The target was an SCP2 domain-containing protein from Onchocercidae, possibly a single domain of it: MMQSGLFRFVLIGPDNVVKKWIVDFKVTPPVIAETGEGNVDVEMTMKDSDFMKIFTGKLQPDQVNMLI

The starting binder was an antibody Fv, numbered sequentially along each chain: VH: QVQLVQSGAEVKKPGSSVKVSCKASGGSSKYYLISWVRQAPGQGLEYLGEVFPFLGLINYNKKFKGRVTITADKSTSTAYMELSSLRSEDTAVYYCARIDSVYVSNKDLDLYWGQGTMVTVSS VL: DVVMTQSPLSLPVTLGQPASISCRSSQSLLYPDTWNYLNWFQQRPGQSPRRLIYKASNLASGVPDRFSGSGSGTDFTLKISRVEAEDVGVYYCMQDYDDTPTFGQGTKLEIK

Predicted complex (target, then binder):
């Protein structure tokens, strides 16, 4: 299920370094913002490898929602 | 369409390093993954790792931890794979492969492959 | 690591006849309520690999419909309904369920 809105992805790298990115799903195609800060509609935490799977269609966004 | 061109064949001595490039052309999206896979002569395929160049996200096969370094240069649409401390068993054809994000591409799950780079490690 | 086991490793086939290749995984590749993360690749002599099948049964773009994939969980099959000369090469199954994709050993298809 694709949801419209601003999503913050809190990505945990293999060295446990956390990085944050905002993806704007309100536009087509979606846009990855250059900052992870600001107000968002949804925040998700995942491994950065899971984020890569979302962007290649190996993992659906609603499957990631169930993992948070 | 997307084409991936890899750097030329290399002959290396044990203990040295090799850096293989993979330059993409023809794509309209900056949201893509580059994966690296190798194939020893007469053998099967082995995953090395992958990079999401736009965000610099990288995944490595733990088998190669410490020996493989994957990088990308967004400005040149080029990904790099460096393998250090080379051994004779690292002799292989090294491939890059690209898949675009499904969110910005109309073509589901298409993979684009480089032509392969032969790396020979011999004393 | 997930171990992928193919059989047979060598498959001589007469032109026009069907061919079948099996692949087993050491763990289930079925993601809950969705897909099996199983792919089939073809590598013709001297060429880069080409994806034939993704998610166990979906035909990749530009792949002839004489190729089909089936199976679920741990047991998967690639079928060619009528082998053509251009089908000569090595076929690999590959799982991308976990963070480290792994390949089967390959099945060499030859025309006898």
């Amino acid at each position: 299920m694709m949801q419209s809105g601003l999503f913050r992805f809190v990505l945990i790298g293999p060295d446990n370094v956390v990085k944050k990115w905002i993806v704007d799903f309100k536009v087509t195609p979606p846009v990855i913002a250059e900052t992870g800060e600001g107000n968002v509609d949804v925040e998700m935490t995942m491994k950065d490898s899971d984020f890569m799977k979302i962007f290649t269609g190996k993992l659906q966004p609603d499957q990631v929602n169930m993992l948070i | 369409q997307v084409q991936l061109v890899q750097s030329g064949a290399e002959v290396k001595k044990p203990g040295s390093s090799v850096k293989v490039s993979c330059k993409a052309s023809g794509g309209s999206s900056k949201y893509y993954l580059i994966s690296w896979v190798r194939q020893a002569p007469g053998q099967g395929l082995e995953y090395l790792g992958e990079v999401f160049p736009f965000l610099g996200l990288i995944n490595y096969n733990k088998k190669f931890k410490g020996r493989v370094t994957i990088t990308a240069d967004k400005s040149t649409s080029t990904a790099y794979m460096e393998l250090s401390s080379l051994r004779s068993e690292d002799t292989a054809v090294y491939y890059c492969a690209r898949i675009d994000s499904v969110y910005v591409s109309n073509k589901d799950l298409d993979l684009y492959w480089g032509q392969g780079t032969m790396v020979t490690v011999s004393s | 690591d997930v171990v992928m086991t193919q059989s047979p490793l060598s498959l001589p086939v007469t032109l026009g006849q069907p061919a079948s290749i099996s692949c087993r995984s050491s763990q289930s590749l079925l993601y809950p309520d969705t897909w099996n993360y199983l792919n089939w690749f073809q590598q013709r002599p001297g060429q880069s690999p080409r994806r034939l099948i993704y998610k166990a049964s979906n035909l990749a773009s530009g792949v002839p419909d004489r190729f089909s994939g089936s199976g679920s969980g741990t047991d998967f099959t690639l079928k060619i309904s009528r082998v053509e000369a251009e089908d000569v090469g090595v076929y690999y199954c590959m799982q991308d369920y976990d963070d480290t994709p792994t390949f089967g050993q390959g099945t060499k298809l030859e025309i006898k």

All structures and outcomes here came from computational prediction, and none was measured in an experiment.

The first variant, heavy Y103R/V104I in CDR-H3, scored far below the starting design. Heavy Y103 had nestled among target M2, F25, P30, I54 and F55, while heavy V104 lay against target P29. The variant could not be placed reliably on the target, so its contacts were unknown. Putting a charge into that nonpolar cluster seemed the likelier problem, although the replacements were not tested separately.

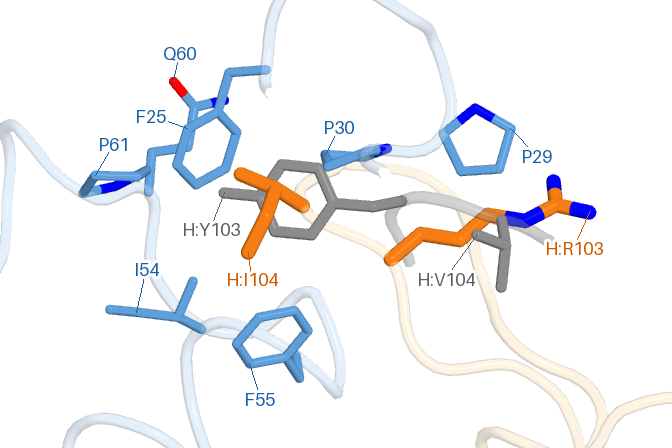
Heavy Y103R/V104I near target F25, P29, P30, I54 and F55, with old side chains in gray, new ones in orange and target residues in blue. Each close-up shows one of several predicted models, with close polar atoms joined by dashes; the text follows the consensus of the predictions, so the two can differ.

With heavy F54D/V104D, the modelled interface improved, and this variant became the running best. Heavy F54 in CDR-H2 had rested on target I32, and heavy V104 on target P29. The aspartates only grazed those areas, while heavy Y31 in CDR-H1 gained contact with target P30. Both positions may have lain at the rim, where a charged group can stay in water and hydrophobic bulk adds little.

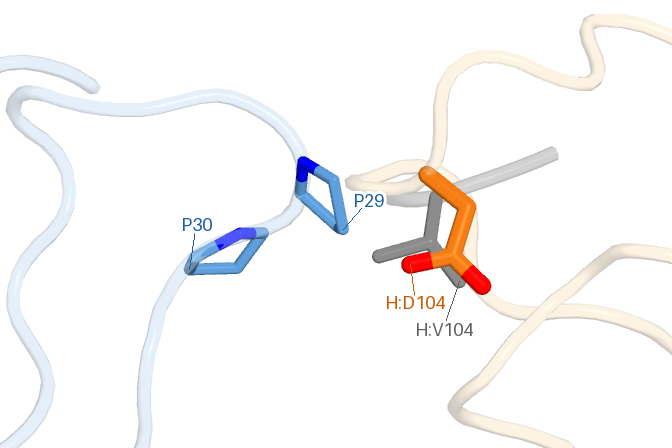
Heavy V104D beside target P29 and P30.

Heavy S101A with light Y37L made the modelled interaction weaker. Each replacement removed a hydroxyl and a hydrogen bond to the target backbone, at target F55 for the CDR-H3 serine and at target K58 for the CDR-L1 tyrosine. The alanine still touched target F55, but the leucine lay against target K53 instead of K58. Heavy Y103 also lost target F25, and a new hydrogen bond from light Y31 to target D50 apparently did not compensate.

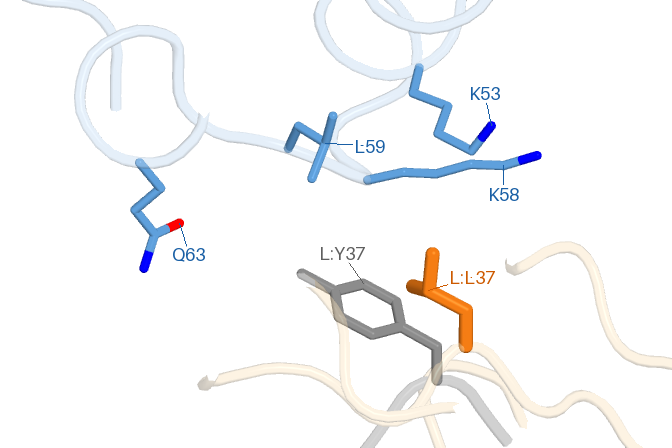
Light Y37L with target K53, K58, L59 and Q63.

Heavy L55F with light W35Y scored above the running best, and both replacements were carried forward. In CDR-H2, the phenylalanine kept the leucine's contacts with target W21, I32 and F51 and also reached target V23 and F55. In CDR-L1, the tyrosine settled against target Q63, which the tryptophan had only brushed. Fuller coverage of an aromatic, nonpolar patch was a plausible source of the gain, though the light replacement may have shared in it.

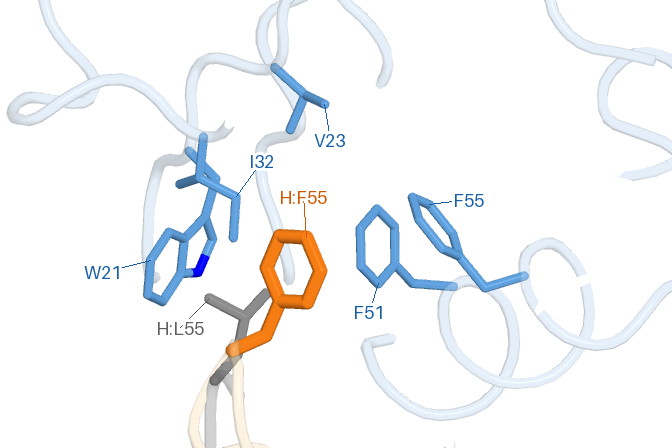
Heavy L55F among target W21, V23, I32, F51 and F55.

On its own, heavy V102M caused the modelled interface to deteriorate sharply. The backbone hydrogen bond between this CDR-H3 position and target F55 survived, as did the contact with target G57. However, the methionine no longer met target T56, and neighbouring heavy Y103 lost target M1. Short, branched valine probably fitted this surface more closely than a long, flexible chain could.

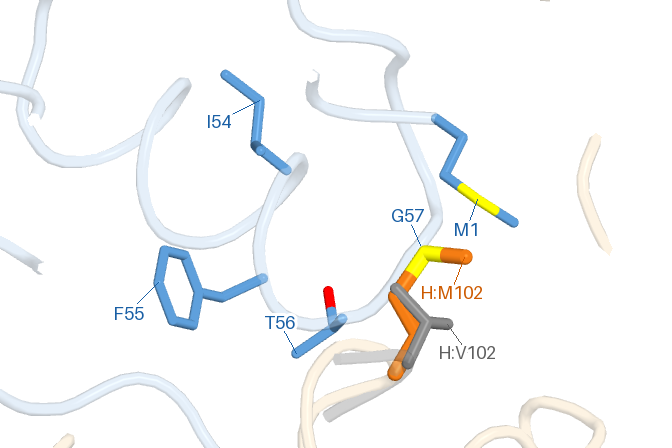
Heavy V102M with target M1, F55, T56 and G57.

The modelled interaction became much weaker with heavy L57M/V102A. In CDR-H2, methionine touched the same target residues as leucine had: L11, D48, F51 and M52. The alanine held its backbone hydrogen bond but gave up target T56 and G57, and heavy Y103 lost a hydrogen bond to the backbone of target M2. This suggested that heavy position 102 could also be too small, although a cost from the methionine could not be excluded.

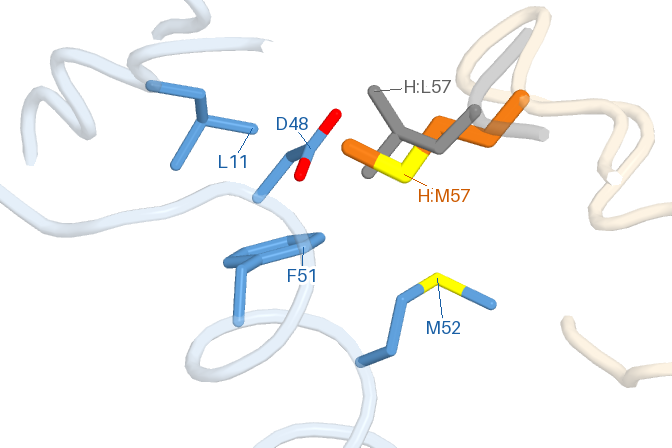
Heavy L57M against target L11, D48, F51 and M52.

A variant combining heavy G56A and light D96I scored far below the running best. Light D96 in CDR-L3 had formed a salt bridge with target K58, whereas isoleucine could only lie alongside the lysine. Light K55 also lost its contacts with target G57 and K58. In CDR-H2, heavy A56 gained a backbone hydrogen bond to target K19, which the glycine had scarcely reached. Depriving target K58 of its counter-charge offered the simplest explanation, but the pairing left it unproven.

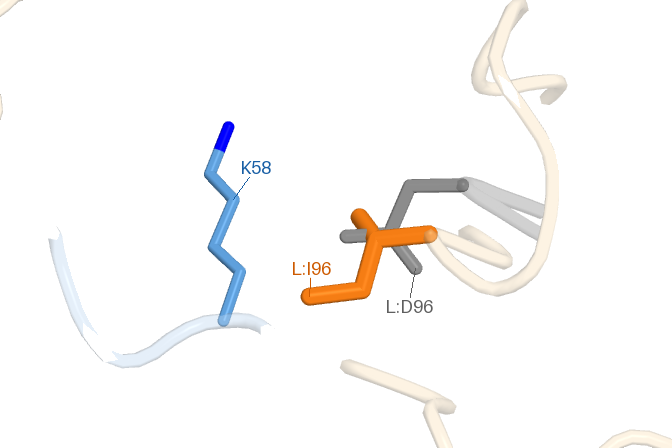
Light D96I next to target K58.

After the single replacement heavy I99P, the modelled interface deteriorated severely. The isoleucine, near the start of CDR-H3, had leaned on target T56, and the variant yielded no dependable arrangement of the complex. Proline restricts the backbone and lacks an amide hydrogen, so it may have distorted the loop that presented heavy S101, V102 and Y103.

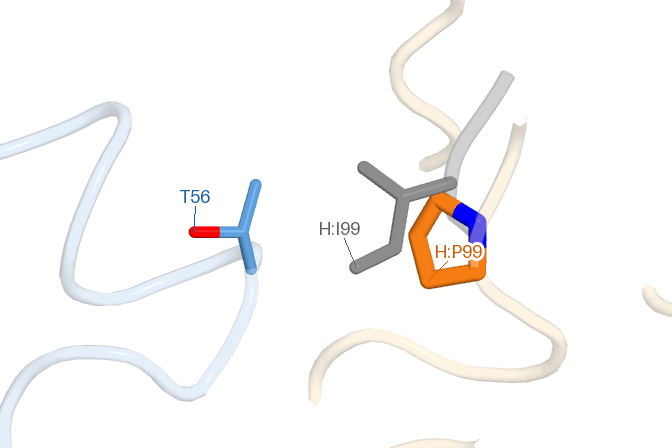
Heavy I99P beside target T56.

Heavy L57I/D104T gave a weaker modelled interaction. Isoleucine retained target D48, F51 and M52 but lost target L11, perhaps because it branches closer to the backbone than leucine. Threonine touched target P29 just as the aspartate did in the running best, while nearby heavy V102 slipped off target T56. Either loss of packing could have mattered.

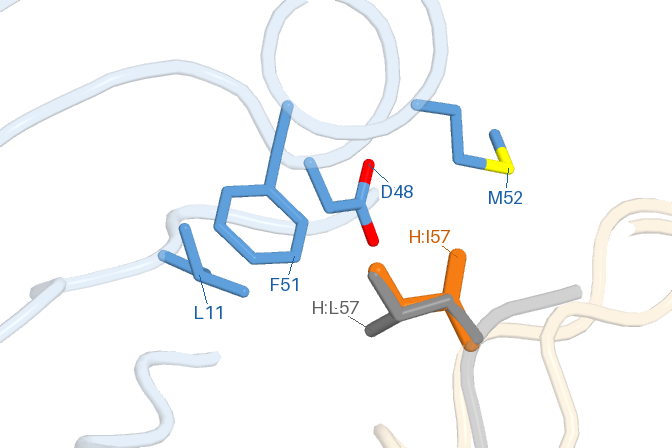
Heavy L57I with target L11, D48, F51 and M52.

Light T34N scored about level with the running best and was not kept. This CDR-L1 threonine had only skimmed target Q63, and the asparagine found no lasting partner. Elsewhere, light D99 regained a salt bridge to target K53 but also approached the like-charged target D50. Little change was consistent with exchanging small polar residues at the edge of the interface.

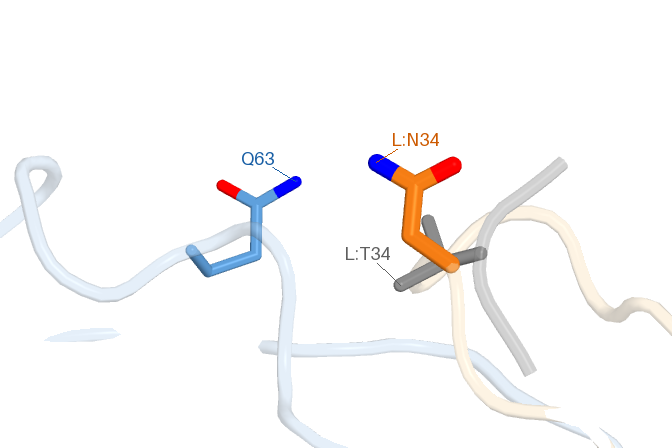
Light T34N near target Q63.

The modelled interface deteriorated with heavy Y31W/D54I. Heavy Y31 had covered target P29, P30 and I32 and hydrogen-bonded to the backbone of target P30. Tryptophan reached target V23 and F55 but gave up that bond and the contact with target P29. The isoleucine sat more firmly on target I32 than the aspartate had. Meanwhile, heavy F55 lost target F55 and heavy L57 lost target L11, suggesting that the added bulk displaced useful packing nearby.

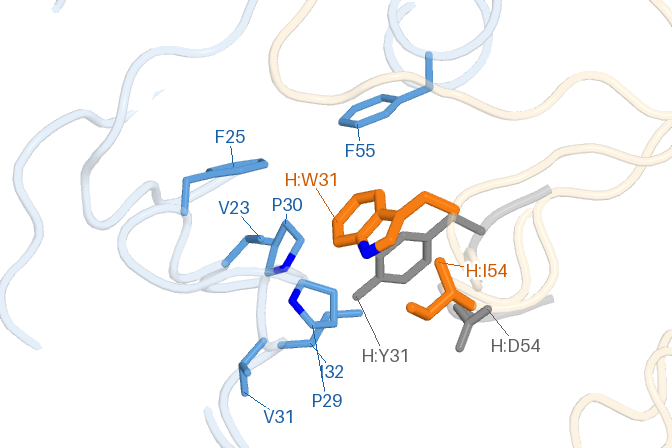
Heavy Y31W/D54I with target V23, P29, P30, I32 and F55.

Light Y31W/Y35A left the modelled interaction essentially unchanged, and the running best stayed in place. The tryptophan preserved the contact of light Y31 with target L59 and added target L67, while the alanine surrendered target Q63, which light T34 picked up. Either the effects cancelled or this stretch of CDR-L1 depended little on these particular rings.

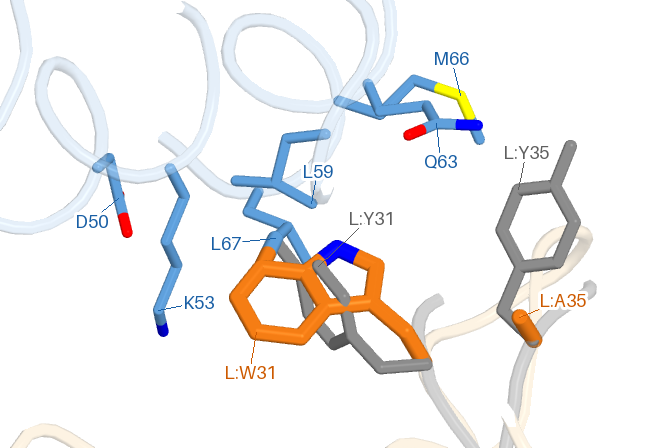
Light Y31W/Y35A near target L59, Q63 and L67.

Heavy F55Y/G56Q scored far below the running best. Heavy F55 had occupied the patch formed by target W21, V23, I32, F51 and F55, with heavy G56 just within reach of target K19. The predicted complex was too uncertain to show new contacts. Burying a hydroxyl among nonpolar side chains could have been costly, as could replacing a glycine whose flexibility the loop may have needed.

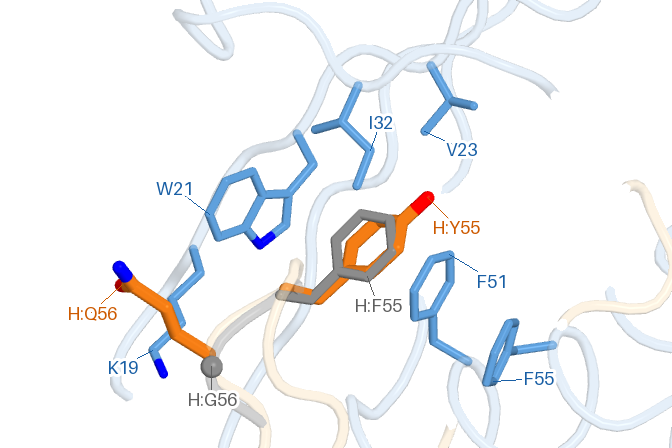
Heavy F55Y/G56Q with target K19, W21, V23, I32, F51 and F55.

Heavy S101A with light Y37L was tried again on the updated running best, and this time it scored about the same and was not adopted. Both hydrogen bonds to the target backbone disappeared as before, and the alanine again stayed against target F55. The leucine, however, now kept target K58 while adding target K53, which may have softened the loss. The cost of this pair evidently depended on the surrounding design.

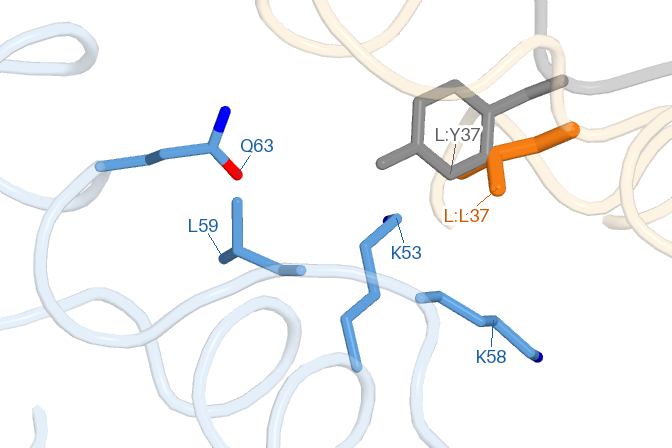
Light Y37L alongside target K53, K58, L59 and Q63.

With heavy F55L/V102S, the modelled interaction became far weaker. Returning to leucine gave up target V23 and F55. The serine made no persistent contact, losing even the backbone hydrogen bond to target F55 that methionine and alanine had preserved, and heavy Y31 came away from target P30. CDR-H2 and CDR-H3 thus both lost contact with the same target phenylalanine, so either replacement may have contributed.

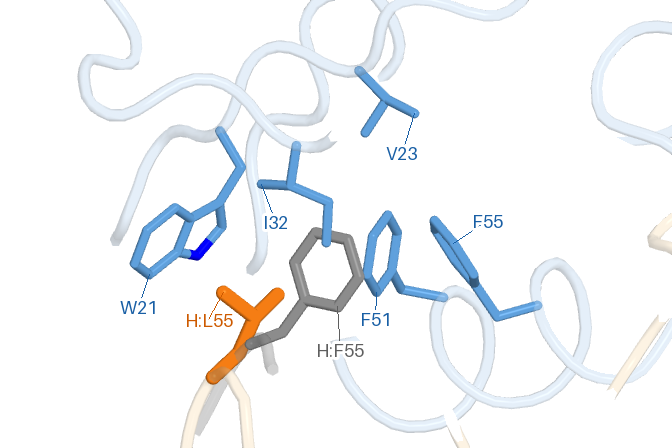
Heavy F55L among target W21, V23, I32, F51 and F55.

Heavy S101M alone made the modelled interface deteriorate greatly. Methionine lost the serine's hydrogen bond to the backbone of target F55 and extended to target F25 and P30, both partners of heavy Y103. That tyrosine in turn lost target F25 and M2. Since alanine had been tolerated in one paired variant without the hydrogen bond, competition with heavy Y103 for space seemed the better explanation.

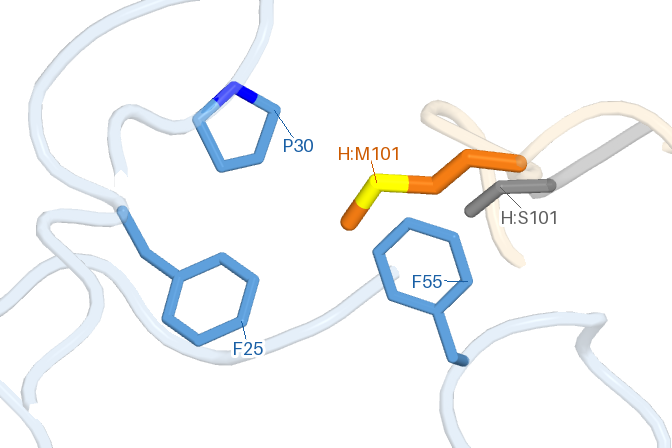
Heavy S101M with target F25, P30 and F55.

Light Y31R made the modelled interaction stronger and became the running best. The arginine maintained the tyrosine's contact with target L59 and added a hydrogen bond to the backbone of target K58. Light D96 also gained packing against that lysine, light D33 met target Q63, and heavy N59 met target M52. Arginine probably suited the site because its long stem could lie along a nonpolar neighbour while its tip donated a hydrogen bond.

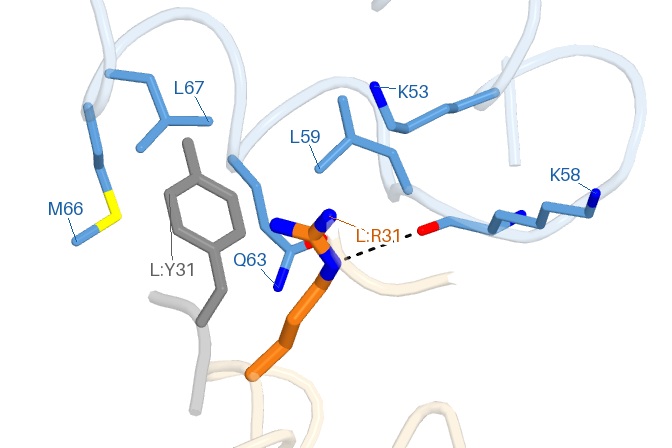
Light Y31R with target K53, K58, L59 and Q63.

The overall best carried heavy F54D/L55F/V104D and light Y31R/W35Y, and it scored far above the starting design with a confidently predicted interface: VH: QVQLVQSGAEVKKPGSSVKVSCKASGGSSKYYLISWVRQAPGQGLEYLGEVFPDFGLINYNKKFKGRVTITADKSTSTAYMELSSLRSEDTAVYYCARIDSVYDSNKDLDLYWGQGTMVTVSS VL: DVVMTQSPLSLPVTLGQPASISCRSSQSLLRPDTYNYLNWFQQRPGQSPRRLIYKASNLASGVPDRFSGSGSGTDFTLKISRVEAEDVGVYYCMQDYDDTPTFGQGTKLEIK

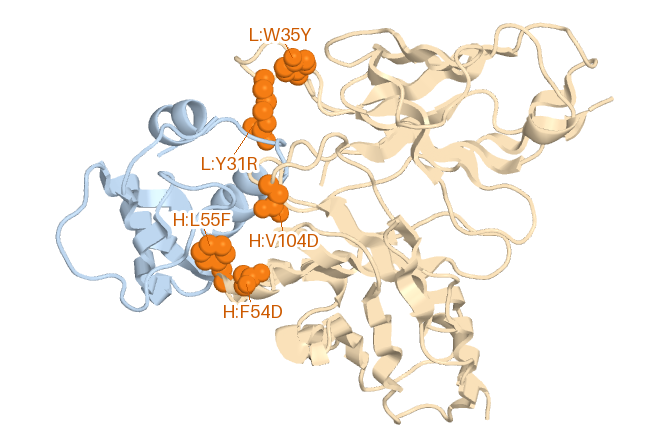
The whole final complex, with the target in pale blue, the binder in pale orange and side chains that differ from the start as orange spheres.

Taken together, the predictions favored a closely fitted, nonpolar heavy-chain surface around target F51, M52, F55 and T56. In CDR-H2 this meant phenylalanine at heavy 55 and leucine at heavy 57, supported by heavy F52 and CDR-H1 residue L33, which were never varied. In CDR-H3 it meant isoleucine at heavy 99, a small residue at 101, valine at 102 and room for tyrosine at 103. Heavy Y31 covered the target loop around P30, while aspartates suited the peripheral heavy positions 54 and 104, at least as a pair.

On the light chain, the predictions favored polar partners for target K58, with light D96 meeting its charge and light R31 its backbone. Light positions 34 and 35 appeared more forgiving. The clearest things to avoid were proline at heavy 99 and methionine at heavy 101 or 102. Paired variants also argued, less directly, against a charge at heavy 103, a hydroxyl at heavy 55, a smaller residue at heavy 102 and loss of the acid at light 96. Added bulk was disfavored where it displaced a neighbour from the target's nonpolar core.